The surface we are looking at is a stretch of strands and loops with a piece of helix at one side, where exposed hydrophobic side chains lie alongside charged ones. It belongs to a Desulfobaculum protein annotated as phage tail assembly chaperone protein, E, or 41 or 14, and our sequence may be just one domain of it.

Here is the target: MNFEWLLKARDYLRIASHSSGTLKIKVNPAILSSPEFSKLPKFDEMPKGVDDVKVSIFTQTITIRYQPDVIPSALLDELFTADEERGSAILADLQTRLGVSFA

And here is the starting design, a 79-residue minibinder: DFYELIKALFEFALQVAEAKLKRGKIKEERFKELESQIKELIKYVDEAEKKGDSEEDREEIMQLAKLFDREYQEEELNQ

Predicted structure:
Amino acid sequence: MNFEWLLKARDYLRIASHSSGTLKIKVNPAILSSPEFSKLPKFDEMPKGVDDVKVSIFTQTITIRYQPDVIPSALLDELFTADEERGSAILADLQTRLGVSFA
Amino acid sequence: DFYELIKALFEFALQVAEAKLKRGKIKEERFKELESQIKELIKYVDEAEKKGDSEEDREEIMQLAKLFDREYQEEELNQ
């Protein structure tokens, strides 16, 4: 459940660039001071619709390649500005679209 | 702080590598190489932090990160 990771960490992530199918995120060092940092879910599976995830330690960025026909770019944009309730609804919508169970 | 951020990014890179292994994007042998390299780099960053913060150590860590990004990032991020 990798979009949950994005939602949980979003206050410490900034969209560096977002074109349809490619989302690049800059990691804010303040994430280390967050009480939620140790509670972040593991990124242990790439969701359907995501073609690749890359981590650059040198630039401190995460790049997500995805299929825009399956994952609307606007939902990803909104995920970064949503409050907790709306973010959960976005996750549910994405999982319905991708055929992924919440279990 | 700088040292903890770099260590956290390496740890996340290891999580991503494991996810790629599960999807079949990388082979187990390659994963074991990445795992070993990442753990060694985390140890180096931790030791540098314990010796005291210095600009020379920060610059060397960033150079190592650049080399790791090139080696670790399969074809997509290679120069």

The binder meets the target with helices 1 and 3. Every structure and binding effect you will meet here is inferred by computation, not observed. Each mutant is compared with the best design so far, which we call the parent, and replacements always refer to the binder.

## Mutant 1: K66R, E76F

If we make K66R and E76F in helix 3, predicted binding is comparable. Arginine rests against target F58, as lysine does. E76F gives up a salt bridge to target K54 but also removes a negative charge near target D52, so the effects may cancel. We keep the starting design.

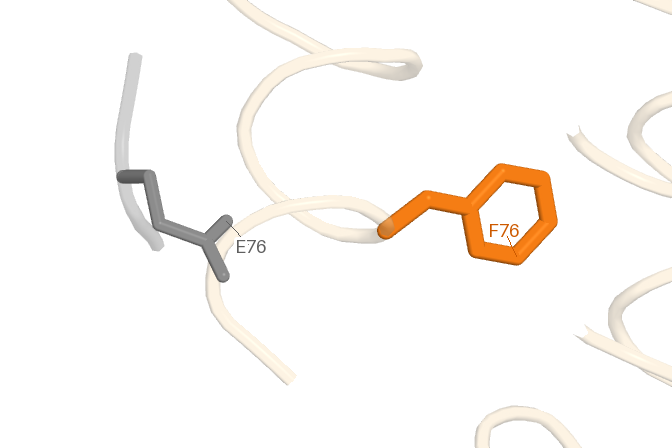
E76F, with the old binder laid onto the new pose, the old side chain gray and the new orange; target residues, blue in close-ups, are too distant to appear. Here and below, any dashes link polar atoms that lie close in one sampled model; some don't hold up in repeat predictions, and the text doesn't count them.

## Mutant 2: A65D

In this model, A65D appears to leave the binder worse at binding the target. The helix 3 alanine nestles against target I57 and F58. Aspartate hydrogen-bonds to their backbone, but binder D69 loses its own bonds there, and binder K66 leaves target F58. The newcomer seems to displace a better arrangement, so we drop it.

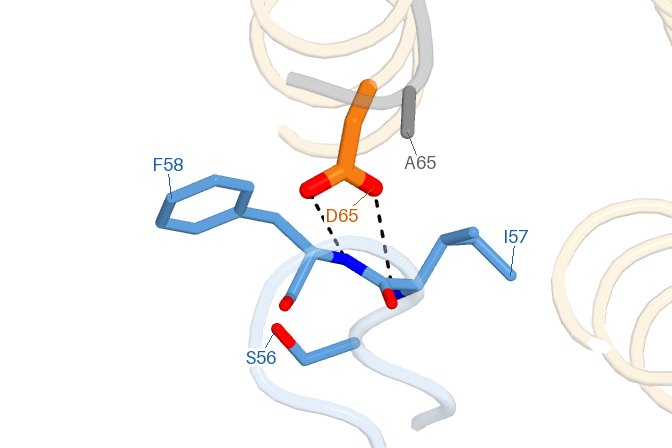
A65D beside target S56, I57 and F58.

## Mutant 3: A17F

The predicted interface with A17F is better than the parent's. Neither residue at this helix 1 position holds a contact with the target. Binder A8 gains target L40, while binder K25 lets go of target M46 and D51. These contacts don't explain the gain; perhaps the ring improves the binder's own packing. A17F carries forward.

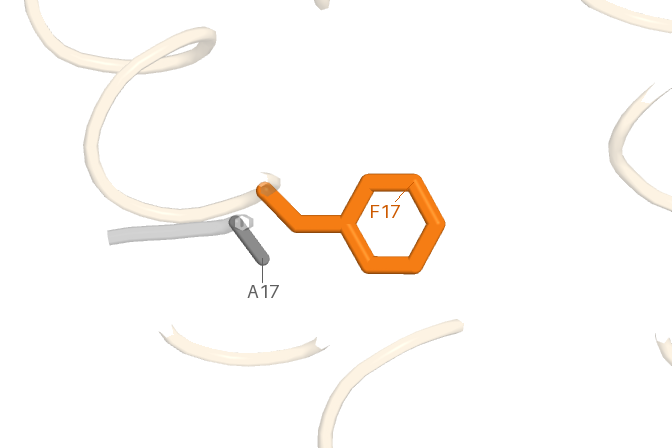
A17F, with no target residue near enough to draw.

## Mutant 4: K20V, D69I

With K20V and D69I, we expect far poorer binding. In the parent, binder K20 pairs with target D52 and hydrogen-bonds to the backbone of target V53, while binder D69 bonds to target S56 and the backbone of I57 and F58. Hydrocarbon side chains can do none of this, and the mutant cannot be reliably placed. We cannot apportion the blame, and keep neither replacement.

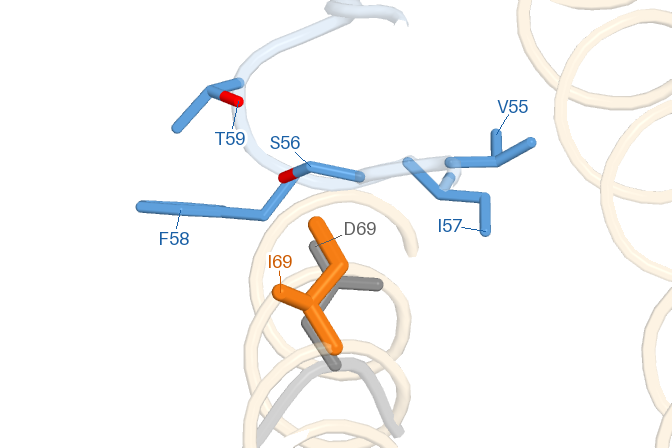
D69I laid onto the parent's pose, beside target V55 through T59.

## Mutant 5: L5K

As modelled, L5K makes for a weaker binder. The leucine, early in helix 1, touches target P29, L32 and Q60. Lysine keeps P29 and L32 but loses Q60, and contacts shift along the helix. A charged tip probably suits this largely hydrophobic patch poorly. The parent stays.

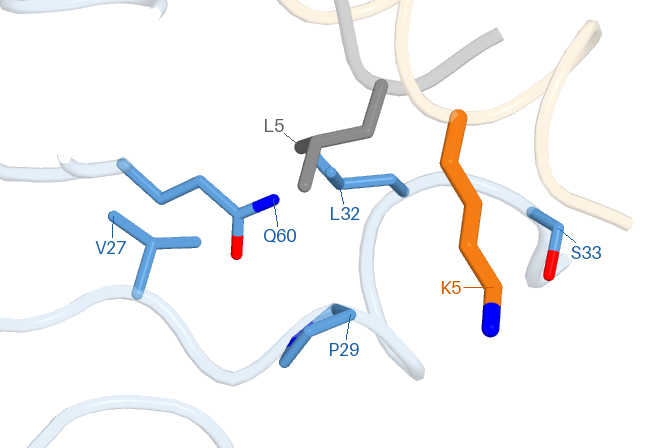
L5K among target V27, P29, L32, S33 and Q60.

## Mutant 6: K20L, R23S, A65S

For K20L, R23S and A65S together, the computed interface is worse than the parent's. Leucine trades the polar bonds to target D52 and V53 for contact with M46. Binder S23 bonds to that methionine's backbone, replacing arginine's packing, and binder S65 stays against target I57 and F58. Losing K20 is a plausible cause, though it isn't isolated. We discard all three.

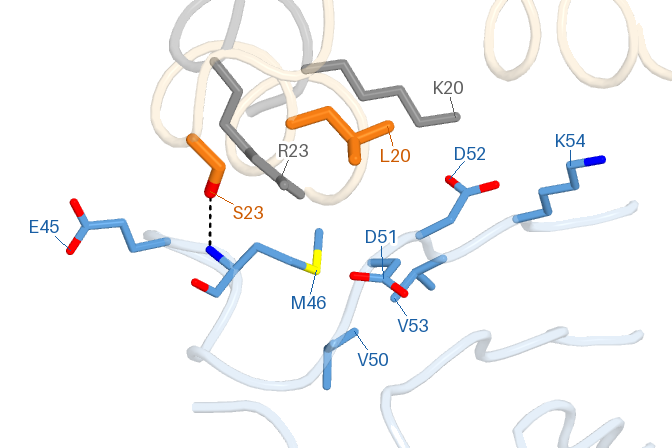
K20L and R23S near target M46, D52 and V53.

## Mutant 7: A19I, K66R

If A19I and K66R are made, binding is predicted to be better. On helix 1, alanine touches target F43 and E45; isoleucine keeps these and adds D44. Binder position 66 still leans on target F58. Fuller packing against the target loop is the likelier explanation, but the replacements arrive together, and both join the parent.

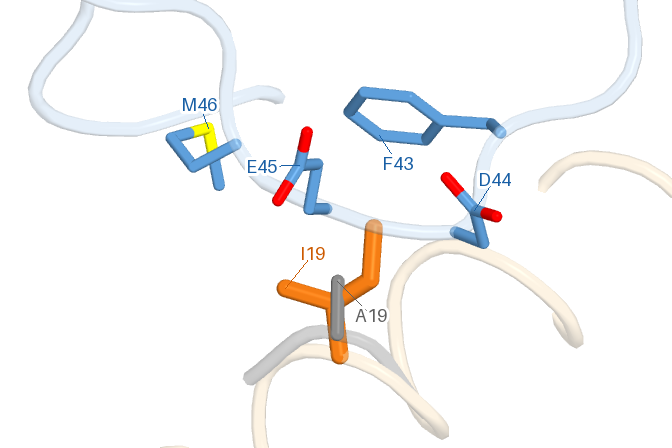
A19I against target F43, D44, E45 and M46.

## Mutant 8: I19H, M62E, Q73M

In the model, I19H, M62E and Q73M appear to weaken binding. Histidine exchanges target D44 for M46, glutamate puts a charge against target F58, and M73 loses glutamine's glancing contact with target V55 and S56. Binder F12 also slips off target L40. Polar groups at packing positions may be the trouble. None is kept.

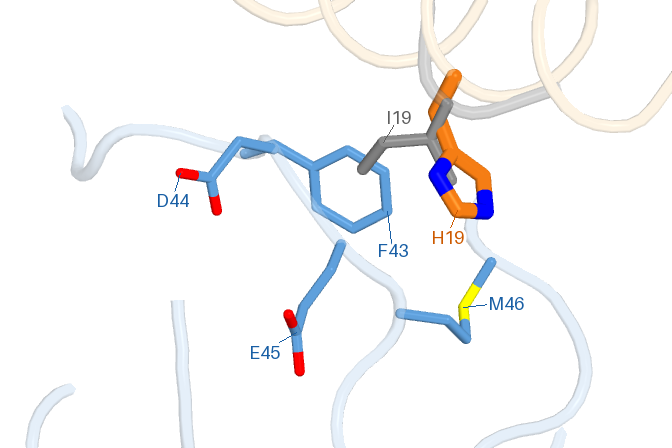
I19H alongside target F43 through M46.

## Mutant 9: D1T, A65V

The interface predicted for D1T and A65V is poorer than the parent's. Threonine loses a faint contact with target P29 and S33. Valine still meets target I57 and F58, and binder D69 even gains packing on F58. Contacts alone don't explain this, though position 65 may have little spare room. We stay with the parent.

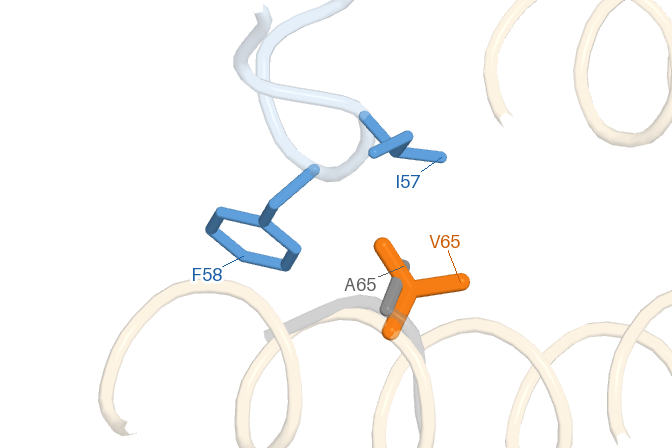
A65V facing target I57 and F58.

## Mutant 10: I19L

Make I19L alone, and binding is expected to be poorer. Like histidine, leucine keeps target F43 and E45 but reaches M46 in place of D44. Since leucine and isoleucine are isomers, we can infer that shape matters here, perhaps the branch close to the backbone. Isoleucine stays.

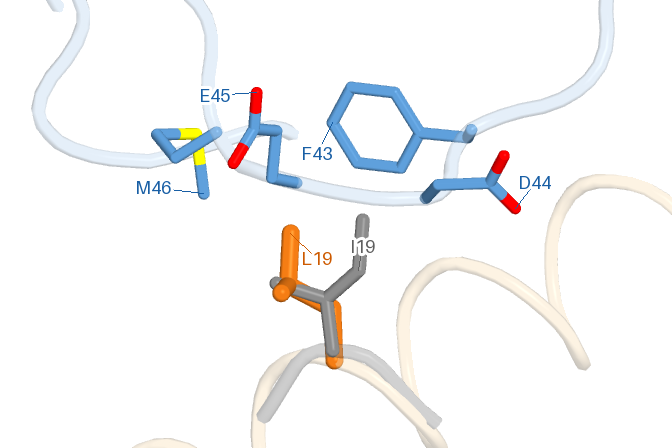
I19L next to target F43, D44, E45 and M46.

## Mutant 11: D46S

In this model, D46S leaves the binder no better or worse at binding. The position lies on helix 2, where neither side chain engages the target, so the lost charge presumably matters little. The parent is unchanged.

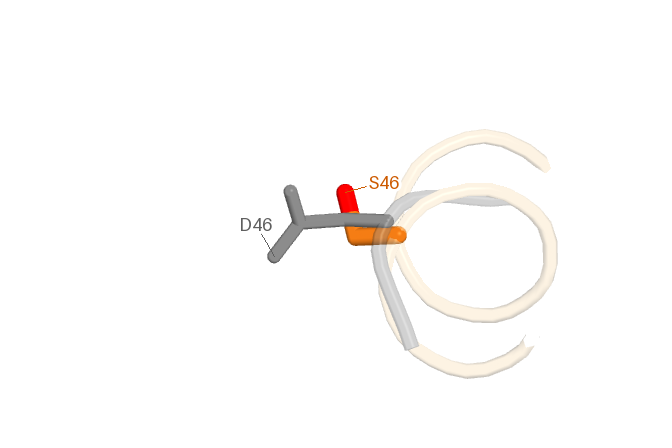
D46S, with no target residue within drawing range.

## Mutant 12: D1S, L5F, F10L

With D1S, L5F and F10L, the modelled interface improves on the parent's. Binder F5 keeps leucine's contacts with target V27, P29, L32 and Q60, and adds N28. Binder L10 still covers target I57, S1 has no lasting contact, and binder L9 loses target V55. A broad ring at position 5 may cover its patch better, though we haven't seen it alone. All three carry forward.

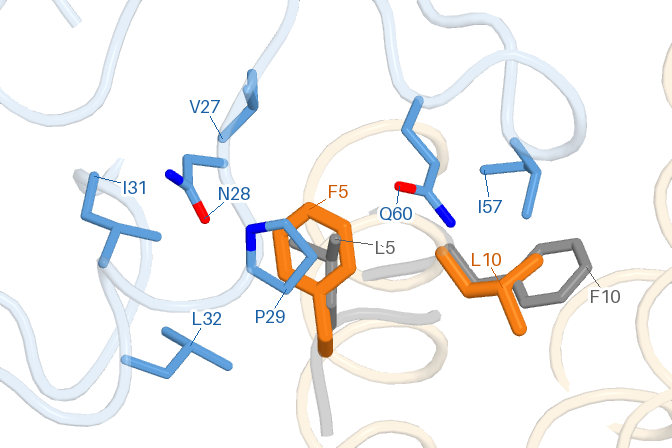
L5F and F10L with target V27, N28, P29, L32, I57 and Q60.

## Mutant 13: L10E, F12Q, K22L, R66M

If we introduce L10E, F12Q, K22L and R66M, predicted binding is far poorer. No trustworthy complex emerges, so we reason from the parent. There, binder F12 sits among target M1, L40, F43, V55 and I62; binder L10 and R66 touch target I57 and F58, respectively; and binder K22 has no regular target partner. Making positions 10 and 12 polar probably spoils the hydrophobic centre of the interface. We reject the set.

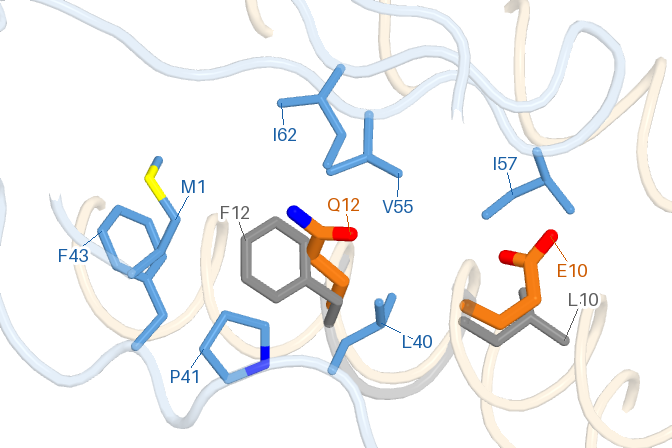
F12Q and L10E laid onto the parent's pose, near target L40, F43, V55, I57 and I62.

## Mutant 14: R30H, E71L, Q73D, E75L

As computed, R30H, E71L, Q73D and E75L leave the binder better at binding. On helix 3, D73 forms a salt bridge with target K54, where glutamine has no stable contact, and binder Y72 settles against the same lysine. Binder D69 loses its packing on target I57. The other replaced positions stay clear of the target. The bridge is an appealing explanation, but indirect effects remain possible. We keep all four.

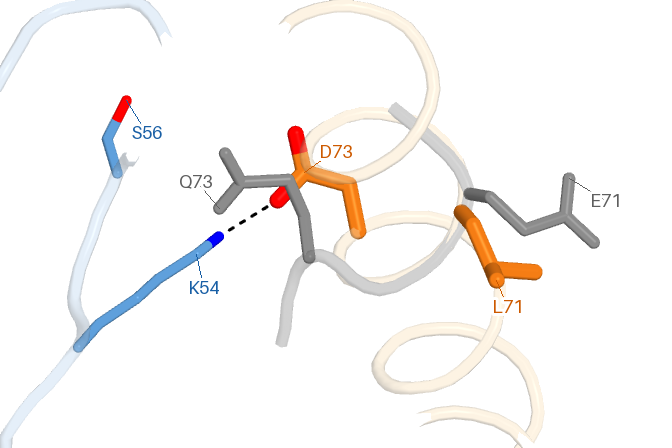
Q73D and E71L, with target K54 and S56.

## Mutant 15: F5A, F68M, E76D

The interface computed for F5A, F68M and E76D is far worse than the parent's. Alanine only grazes target P29 and L32, leaving most of the ring's patch uncovered. Methionine loses phenylalanine's contact with target I57. The shorter aspartate loses the bridge to target K54 yet remains near the like charge of D52. Binder Q15 and V16 also stop packing against target F43. These losses probably add up, and the parent stands.

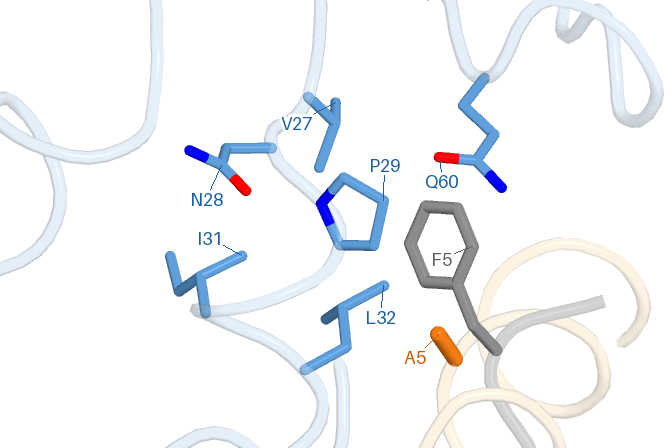
F5A opposite target V27, N28, P29, L32 and Q60.

## Mutant 16: M62L

If M62L is made, we expect comparable binding. Both side chains reach from helix 3 to target F58, which suggests that either hydrophobic residue serves. We retain methionine.

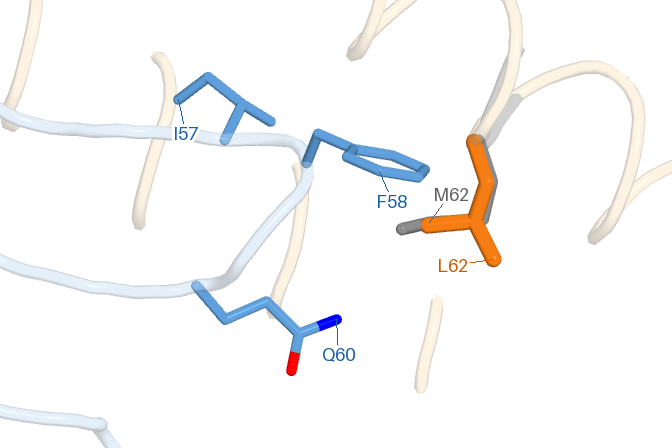
M62L near target I57, F58 and Q60.

## What this target wants

Our best design is mutant 14, predicted to bind far better than the start, with a confidently modelled interface. It carries D1S, L5F, F10L, A17F, A19I, R30H, K66R, E71L, Q73D and E75L.

Here is its sequence: SFYEFIKALLEFALQVFEIKLKRGKIKEEHFKELESQIKELIKYVDEAEKKGDSEEDREEIMQLARLFDRLYDELELNQ

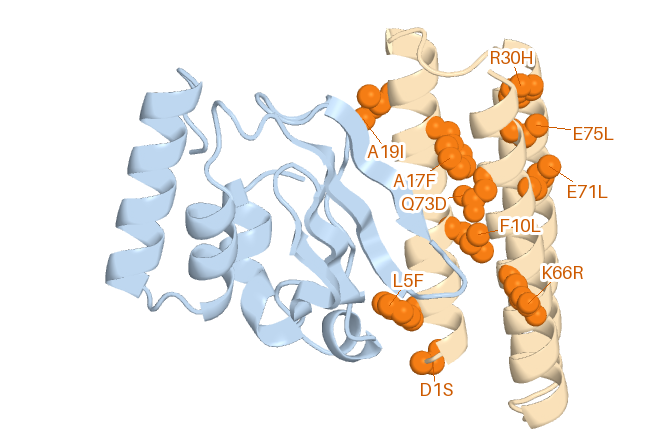
The final complex, with the target pale blue, the binder pale orange and side chains that differ from the start as orange spheres.

The predictions favor a hydrophobic face on binder helix 1: an aromatic ring at 5 over target P29 and L32, another at 12 among target L40, F43 and V55, and isoleucine at 19 against the target's F43 to E45 loop. They also favor binder F17, although it makes no lasting target contact.

Around target I57 and F58, they favor nonpolar side chains at binder positions 10, 62 and 68, with a small alanine at 65. The preferred polar partners are binder K20 for target D52, binder D69 for target S56 and the adjoining backbone, and binder D73 and E76 for target K54.

They discourage lysine at binder position 5, leucine at 19 and aspartate at 65, each tested alone. With less certainty, because the replacements come in groups, they warn against shrinking position 5, making 10 and 12 polar, enlarging 65 to serine or valine, and exchanging the charged anchors at 20 and 69 for hydrocarbon.